The target is the toxin ParE1/3/4 from Rhodobacterales, and the binder is a nanobody. Its site is a mostly helical surface that includes the toxin's N-terminus and mixes nonpolar, basic and acidic side chains.

Target sequence: MRLRPRARADLLAIRDWGTERWGEDRAKEFLEGLIEAIERLEAHPEMGRPREAFGAGLRSIRHRGYVIFYEIDGGRPVIVAVIHERRNLAALQFGDALESE

Starting nanobody: QVQLQESGGGLVQPGGSLRLSCAASGFTSSDNPMRWYRQAPGEEREFVAFIIQIVDLTNYADSVKGRFTISRDNGKNTLYLQMNSLKPEDTAVYFCVARQPGGRYSWGQGTQVTVSS

Co-folded model of the target and the binder:
């Protein structure tokens, strides 16, 4: 799977936060579910909703209170960010800072 | 594209140990989850173990927890399954599994593990 540096950092932060709040076993189970959702996206890149308001070409899917933002490049998903759905997402609209190249 | 070849299976007594290897070609990223599955005669394939190294995540079927350890050589194309305290119930063909670019699963041909007294 293809992860932008922000998405990689988001997954590590979710692991660390979940470990502190729920303990290691529950955090591992939750993170495995996020990874499986991303894997389904590899099989069906168009399954997510268009999210043009957050950036040109962005799409998203939801998994257990998180929004997985991605773009399609060469017919394959590239995961841009993984953000808790209650977070203020307006910061994601300040430009290309969320797309690390 | 992605090709998988298992090795290290064999005949072993109960309580013994084996180490399975899976040589992969066609991808090099530690960002890709990899899995072991097994299939006993007349049964469906069952999950054994899961690894994704970038987030230090491993998980196991309840039946093998504490006895089996999945690992992956960092940046190399080799997946391992260390199997300790083997039981007759562990007898199966063991498969490694990875996802290809474009989302299809790739399965190895399998390696036979036989645990008999």
């Amino acid at each position: 799977m293809r992860l932008r540096p922000r998405a990689r950092a988001d997954l590590l932060a979710i692991r660390d936060w979940g470990t502190e709040r729920w303990g290691e076993d529950r955090a591992k189970e939750f993170l495995e579910g996020l990874i499986e959702a991303i894997e389904r996206l590899e099989a069906h890149p168009e399954m997510g909703r268009p999210r043009e308001a957050f950036g040109a070409g962005l799409r998203s899917i939801r998994h257990r209170g998180y929004v997985i933002f991605y773009e399609i490049d060469g017919g394959r998903p590239v995961i841009v960010a993984v953000i808790h759905e209650r977070r203020n997402l307006a910061a994601l609209q300040f430009g290309d800072a969320l797309e690390s190249e | 594209q992605v090709q998988l070849q298992e090795s290290g299976g064999g005949l072993v007594q109960p309580g013994g140990s084996l180490r399975l290897s899976c040589a992969a070609s066609g991808f090099t990223s530690s960002d890709n989850p990899m899995r072991w599955y097994r299939q006993a005669p007349g049964e469906e394939r069952e999950f054994v173990a899961f690894i994704i190294q970038i987030v230090d995540l491993t998980n196991y079927a309840d039946s093998v927890k504490g006895r089996f350890t999945i690992s992956r050589d960092n940046g190399k194309n080799t997946l391992y399954l260390q199997m300790n305290s083997l039981k007759p119930e562990d007898t199966a063909v063991y498969f490694c599994v990875a996802r290809q670019p474009g989302g299809r699963y790739s399965w190895g041909q399998g390696t036979q593990v036989t645990v008999s007294s």

Numbering is sequential along each chain, with no antibody scheme. All structures here are computer models, and all effects on binding are predicted from them rather than measured. Each trial is compared with the parent sequence, meaning the best design so far.

Trial 1 makes the changes Phe50→Met/Val55→Pro/Gly102→Ala/Tyr105→Phe. In CDR2, Phe50 rests on target Glu32 and Ile35, while Val55 meets target Leu11, Leu12 and Leu31 and hydrogen-bonds through its backbone to Arg15. The two CDR3 residues only graze the toxin. The set is predicted to be harmless, but offers no gain and is not kept. Met50 loses Ile35, while Pro55 preserves the leucine contacts and the hydrogen bond, suggesting that another compact nonpolar residue can serve there.

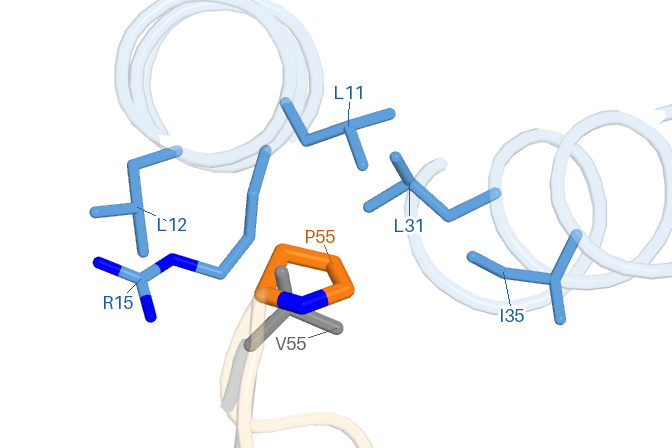
Val55→Pro is shown with the old side chain gray, the new one orange, and target Leu11, Leu12, Arg15 and Leu31 blue. Each close-up shows one of several predicted models, with close polar atoms joined by dashes; the description keeps to bonds found in a majority of the models.

Trial 2 tests Asp31→Leu/Pro101→Tyr. Asp31 in CDR1 brushes target Met1, Leu3 and Arg8, and Pro101 in CDR3 lies against target Arg76. The pair is predicted to be harmful. The variant cannot be placed reliably, so its contacts offer no explanation, and either change could be responsible.

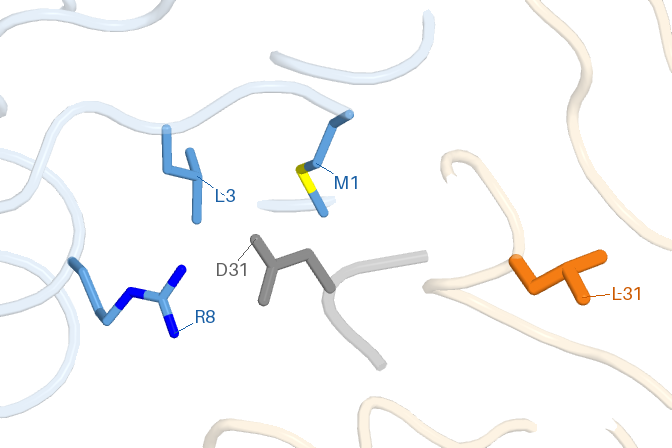
Asp31→Leu is overlaid on the parent pose beside target Met1, Leu3 and Arg8.

Trial 3 is Leu57→Lys, at a CDR2 position touching target Lys28 and Leu31. It is predicted to be damaging. The binding geometry is uncertain, but lysine plausibly gives up nonpolar packing while bringing a positive charge near the target's own lysine.

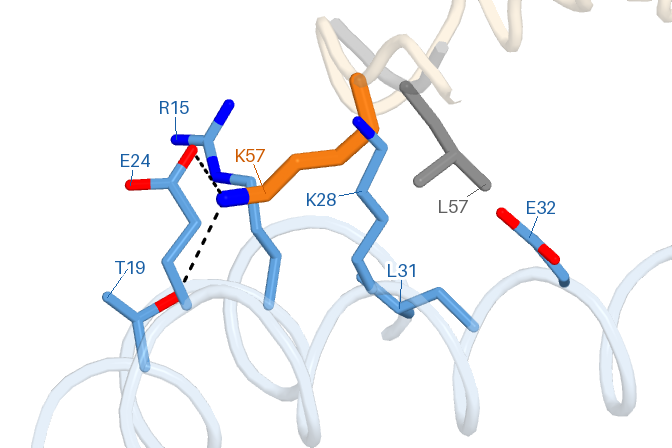
Leu57→Lys appears with target Arg15, Lys28, Leu31 and Glu32.

Trial 4 introduces Arg99→Leu in CDR3, where the arginine lies against target Glu39 and Glu42. The change is predicted to be highly advantageous, and the variant becomes the parent sequence. Leu99 touches the same glutamates, and new hydrogen bonds link the Gly102 backbone to target Glu42 and Tyr105 to target Glu39. Arginine looks like a natural partner for acids, yet it makes no salt bridge here. Leucine may cover their carbon stems while letting its neighbours reach the charged tips.

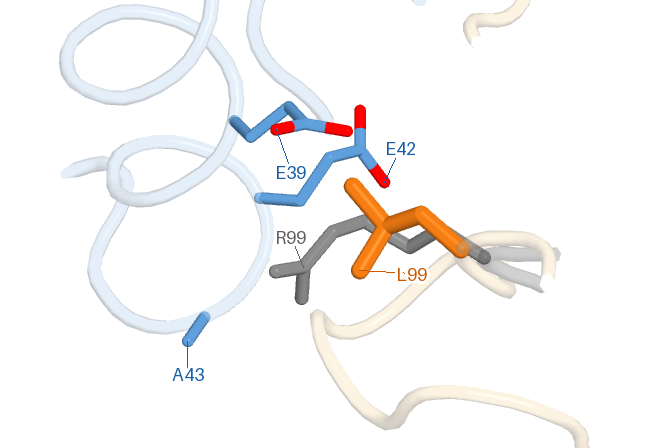
Arg99→Leu faces target Glu39, Glu42 and Ala43.

Trial 5 combines Val55→Ser/Gly102→Ile, replacing the valine among the target's leucines and the glycine bonded to target Glu42. This is predicted to be very harmful, and no dependable complex emerges. Serine probably suits the oily patch poorly, and a branched side chain could distort CDR3, but the two effects cannot be separated.

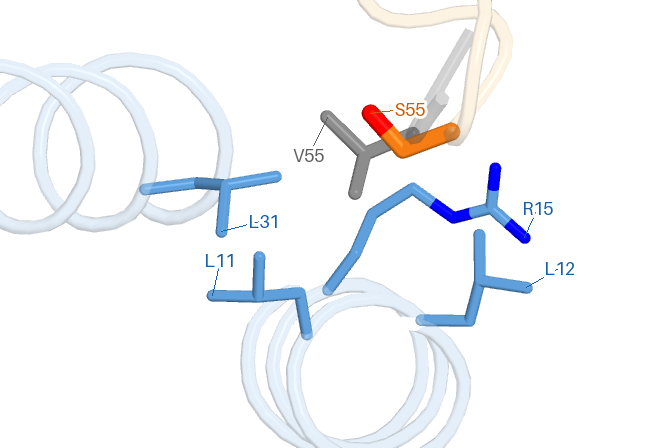
Val55→Ser sits beside target Leu11, Leu12, Arg15 and Leu31.

In trial 6, the changes are Leu57→Trp/Gly103→Arg. Leu57 contacts target Lys28, Leu31 and Glu32, whereas Gly103 skims target Glu42 and Ala43. The combination is predicted to be severely damaging. With the nanobody's placement unresolved, crowding by either larger side chain is only a possible cause.

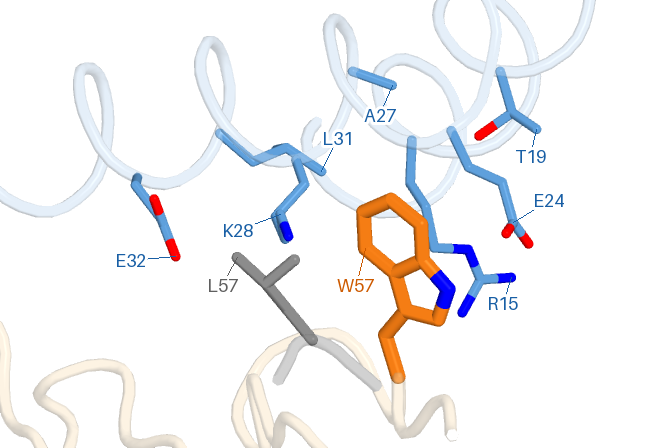
Leu57→Trp is drawn with target Lys28, Leu31, Glu32 and their neighbours.

Trial 7 applies Asp31→Ile/Val55→Ala/Asp56→Gly/Pro101→Ser. Asp31 now forms a salt bridge with target Arg8, Val55 sits on the leucine patch, Asp56 grazes target Arg15, and Pro101 meets target Arg76. Together the changes are predicted to be strongly harmful. The modelled pose is unreliable, though stripping away both charge and nonpolar surface could plausibly weaken several contacts at once.

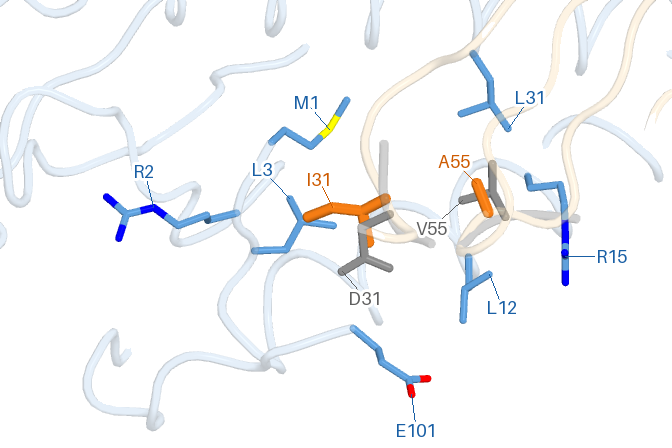
Asp31→Ile/Val55→Ala is shown near target Met1, Leu3, Leu12, Arg15 and Leu31.

Trial 8 tries Phe50→Met/Ile52→Met in CDR2. In the parent sequence, Phe50 touches target Glu32 and Ile52 touches target Ile35. The pair is predicted to be helpful and is carried forward. Met50 contacts both of those residues, and Met52 reaches target Met1 as well as Ile35. Longer reach across this nonpolar surface may account for the gain.

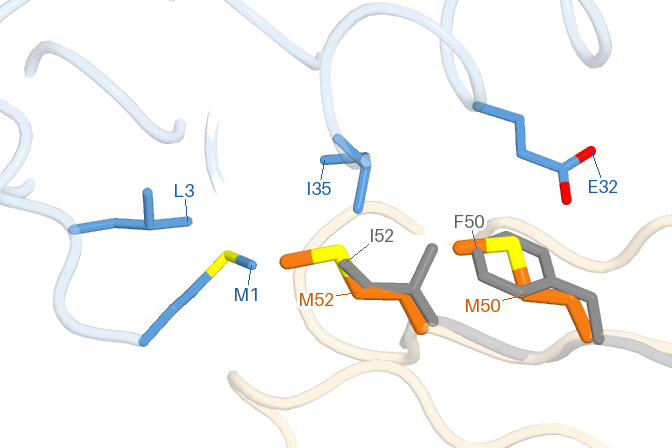
Phe50→Met/Ile52→Met appears with target Met1, Leu3, Glu32 and Ile35.

Trial 9 makes Met52→Leu/Leu99→Arg, altering the residue on target Met1 and Ile35 and the one on target Glu39 and Glu42. It is predicted to be harmful. Leu52 loses Met1, and Arg99 loses Glu42, although it hydrogen-bonds to the Glu39 backbone. Elsewhere, Asp31 gains a backbone hydrogen bond with target Met1, and Leu57 reaches target Glu32. These additions apparently fail to repay the lost packing.

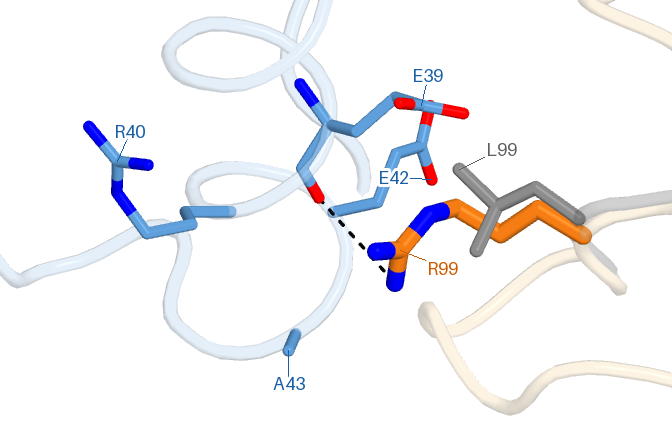
Leu99→Arg is drawn beside target Glu39, Arg40, Glu42 and Ala43.

Trial 10 tests Met50→Phe alone, where methionine lies on target Glu32 and Ile35. The reversal is predicted to be tolerated, with no real difference, so Met50 stays. Phenylalanine keeps both contacts, which points to position 52 as the likelier source of the gain in trial 8.

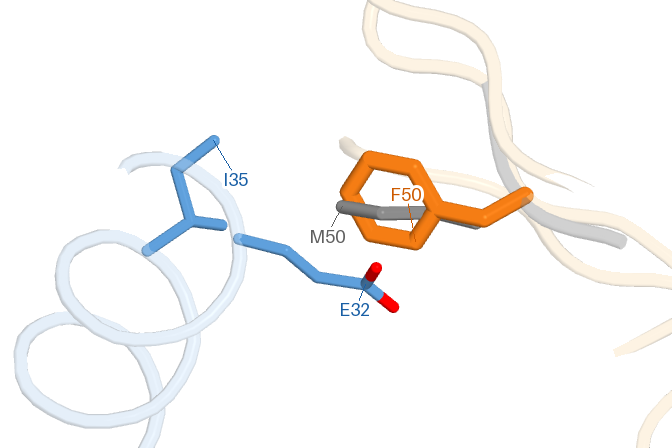
Met50→Phe faces target Glu32 and Ile35.

Trial 11 is Met52→Phe, at the position spanning target Met1 and Ile35. It is predicted to be harmless, leaving the parent sequence unchanged. The ring holds both contacts and adds target Leu3, so touching more of the toxin does not automatically improve a design.

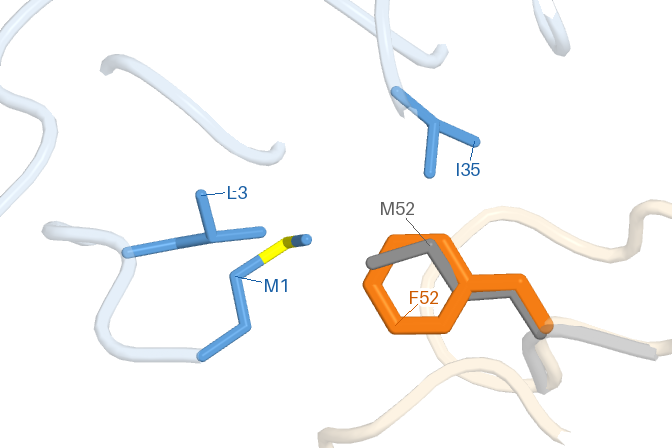
Met52→Phe is shown with target Met1, Leu3 and Ile35.

Trial 12 brings together Asp31→Glu/Arg35→Asn/Pro101→Val/Tyr105→Phe. Here Asp31 only brushes target Met1, and Pro101 rests on target Arg76. Arg35 and Tyr105 both hold target Glu39, by a salt bridge and a hydrogen bond respectively. The set is predicted to be very damaging, and the complex is poorly defined. Asparagine lacks the charge and phenylalanine the hydroxyl, so a weaker hold on Glu39 is a reasonable suspicion.

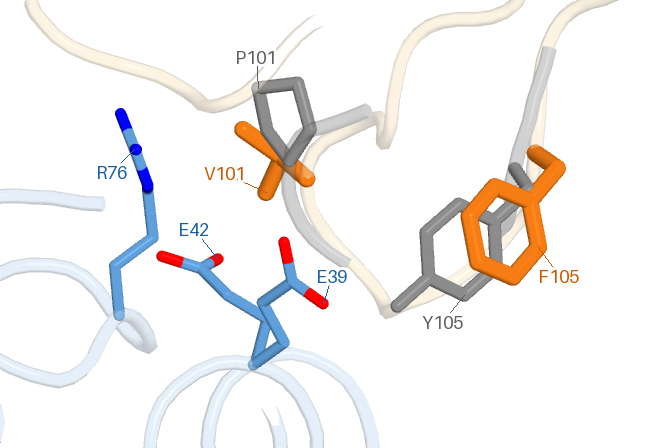
Pro101→Val/Tyr105→Phe appears near target Glu39, Glu42 and Arg76.

Trial 13 introduces Pro33→Gln/Ile54→Val/Leu57→Gln/Tyr105→Phe. Pro33 in CDR1 nestles against target Met1, Ile35 and Glu39, Ile54 against target Leu3 and Arg8, and Leu57 against target Lys28 and Leu31, while Tyr105 bonds to target Glu39. These changes are predicted to be highly harmful. No trustworthy pose results, but polar glutamines at packing positions and the missing hydroxyl could each contribute.

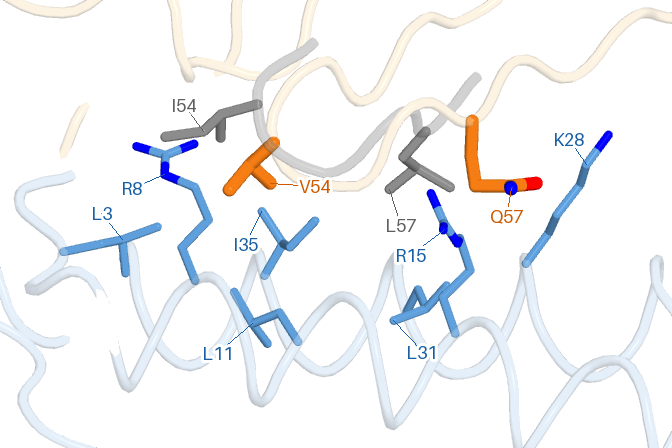
Ile54→Val/Leu57→Gln is drawn with target Leu3, Arg8, Lys28 and Leu31.

Trial 14 tests Asp31→Ser/Val55→Lys/Asp56→Asn/Asn59→Val. Asp31 skims target Met1, Val55 touches target Leu11 and bonds to Arg15, Asp56 forms a salt bridge with that arginine, and Asn59 hydrogen-bonds to target Glu32. The combination is predicted to be severely damaging. Its geometry is in doubt, but it may push a positive charge between the target's leucines and Arg15 while removing complementary polar partners.

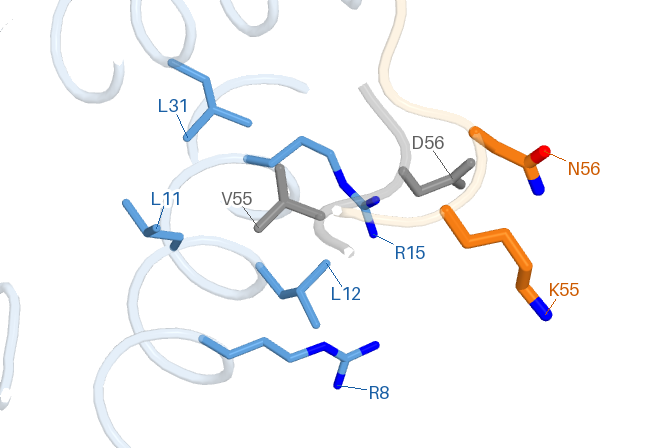
Val55→Lys/Asp56→Asn is overlaid on the parent pose near target Leu11, Leu12, Arg15 and Leu31.

Trial 15 applies Met52→Phe/Ile54→Pro/Val55→Ile/Asp56→Glu, all in CDR2. Met52 lies on target Met1 and Ile35, Ile54 on target Leu3 and Arg8, and Val55 on target Leu11, while Val55 and Asp56 both engage target Arg15. The set is predicted to be advantageous, and all four changes enter the parent sequence. Phe52 and Pro54 keep their predecessors' partners. Ile55 retains the backbone bond and reaches target Leu11, Leu12 and Leu31, whereas Glu56 loses the salt bridge. Fuller coverage of the leucines or a stiffer loop may explain the gain, though only Met52→Phe has been tested alone, and it is neutral.

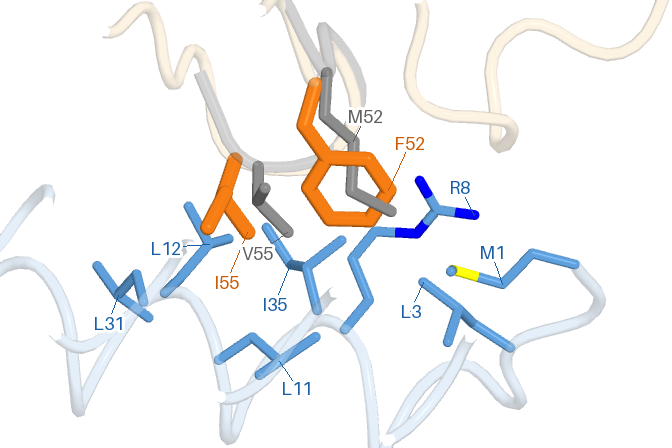
Met52→Phe/Val55→Ile appears with target Met1, Leu11, Leu12, Leu31 and Ile35.

Trial 16 combines Asp31→Met/Pro33→Glu/Leu99→Val/Tyr105→Leu. Asp31 again pairs with target Arg8, and the other three all contact target Glu39. This is predicted to be strongly harmful, with no reliable placement of the nanobody. A glutamate at position 33 could repel Glu39, while the smaller CDR3 residues may no longer reach it.

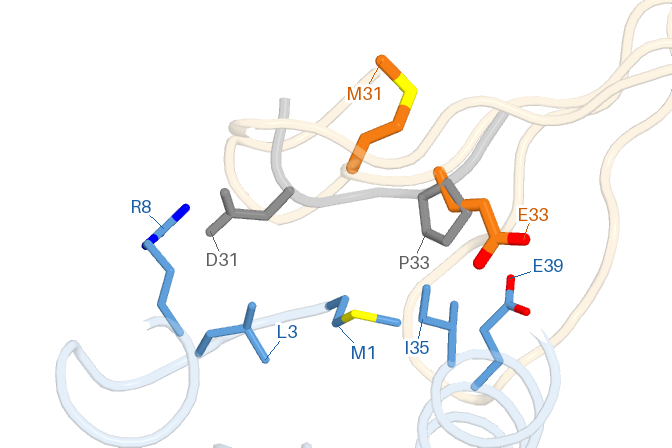
Asp31→Met/Pro33→Glu is overlaid on the parent pose with target Met1, Arg8, Ile35 and Glu39.

Trial 17 makes Ser29→Thr/Pro54→Ile/Ile55→Thr/Gly103→Asn. Ser29 in CDR1 and Gly103 lie at the fringes of the interface, Pro54 meets target Leu3 and Arg8, and Ile55 covers the leucine patch. The changes are predicted to be very damaging, and the binding mode is unclear. Earlier parent sequences accommodate Ile54, so suspicion falls more on polar Thr55 or the loss of flexible Gly103.

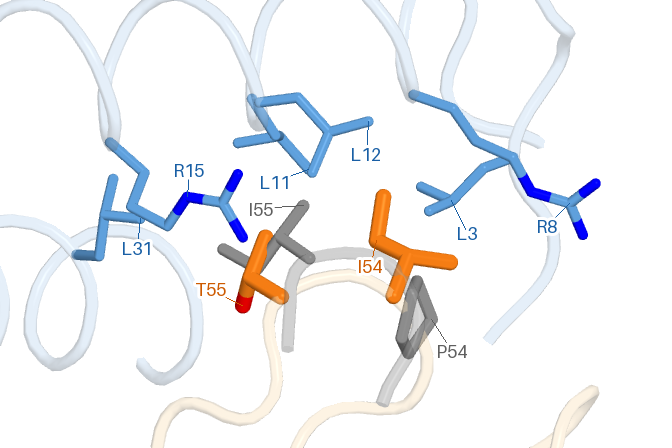
Pro54→Ile/Ile55→Thr is shown beside target Leu3, Arg8, Leu11, Leu12 and Leu31.

Trial 18 tries Ser29→Asn/Asp31→Gly. Ser29 grazes target Met1, and Asp31 makes its salt bridge with target Arg8. The pair is predicted to be tolerated, without benefit, and is not adopted. Asn29 has no lasting contact, Gly31 only brushes Met1, and Pro54 slips away from target Leu3 and Arg8. These losses do not explain the even result, unless this edge of the site contributes little.

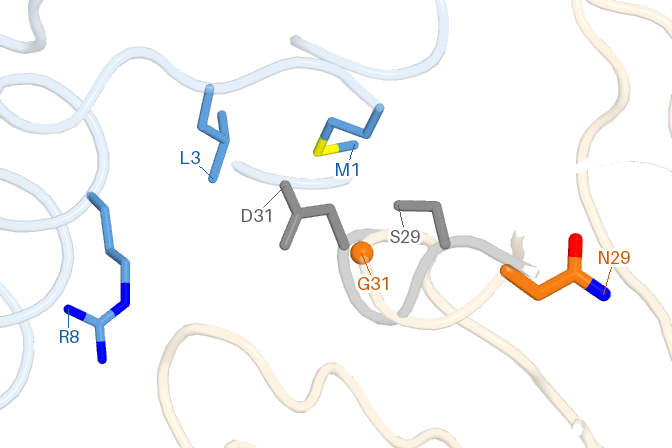
Ser29→Asn/Asp31→Gly appears with target Met1, Leu3 and Arg8.

The best design is the one from trial 15. It carries Phe50→Met/Ile52→Phe/Ile54→Pro/Val55→Ile/Asp56→Glu/Arg99→Leu, a combination predicted to be highly advantageous relative to the start, and its interface is modelled with confidence.

Final nanobody: QVQLQESGGGLVQPGGSLRLSCAASGFTSSDNPMRWYRQAPGEEREFVAMIFQPIELTNYADSVKGRFTISRDNGKNTLYLQMNSLKPEDTAVYFCVALQPGGRYSWGQGTQVTVSS

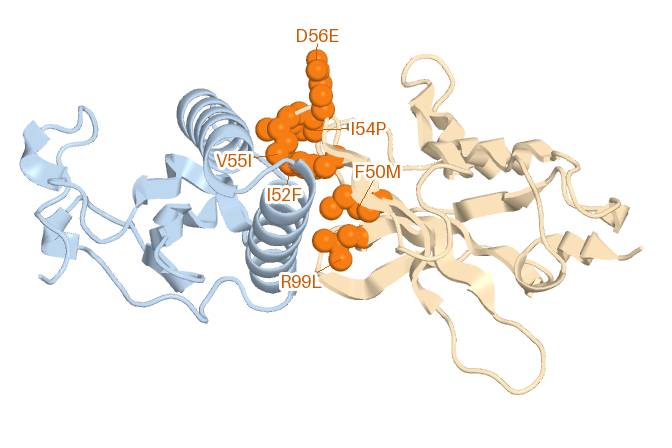
The whole final complex shows the target in pale blue and the nanobody in pale orange, with side chains that differ from the start as orange spheres.

Against this target, the predictions favor nonpolar packing supported by well-placed polar bonds. The clearest preferences, each isolated by a single change, are leucine over arginine at binder position 99, against target Glu39 and Glu42, and leucine over lysine at 57, against target Lys28 and Leu31. Combined changes suggest a nonpolar residue such as isoleucine at 55 for the target's leucine patch, and methionine or phenylalanine at 52 to span target Met1 and Ile35. Position 50 accepts either of those two, and the salt bridges from binder positions 31 and 56 appear dispensable.

The favored designs also surround target Glu39 with the binder's Pro33, Arg35 and Tyr105, and keep hydrogen bonds from Asn59 to target Glu32 and from the Gly102 backbone to target Glu42. The predictions argue against polar or charged replacements at 33, 55 and 57, and against bulky replacements for the CDR3 glycines, although most of that evidence comes from changes made in groups.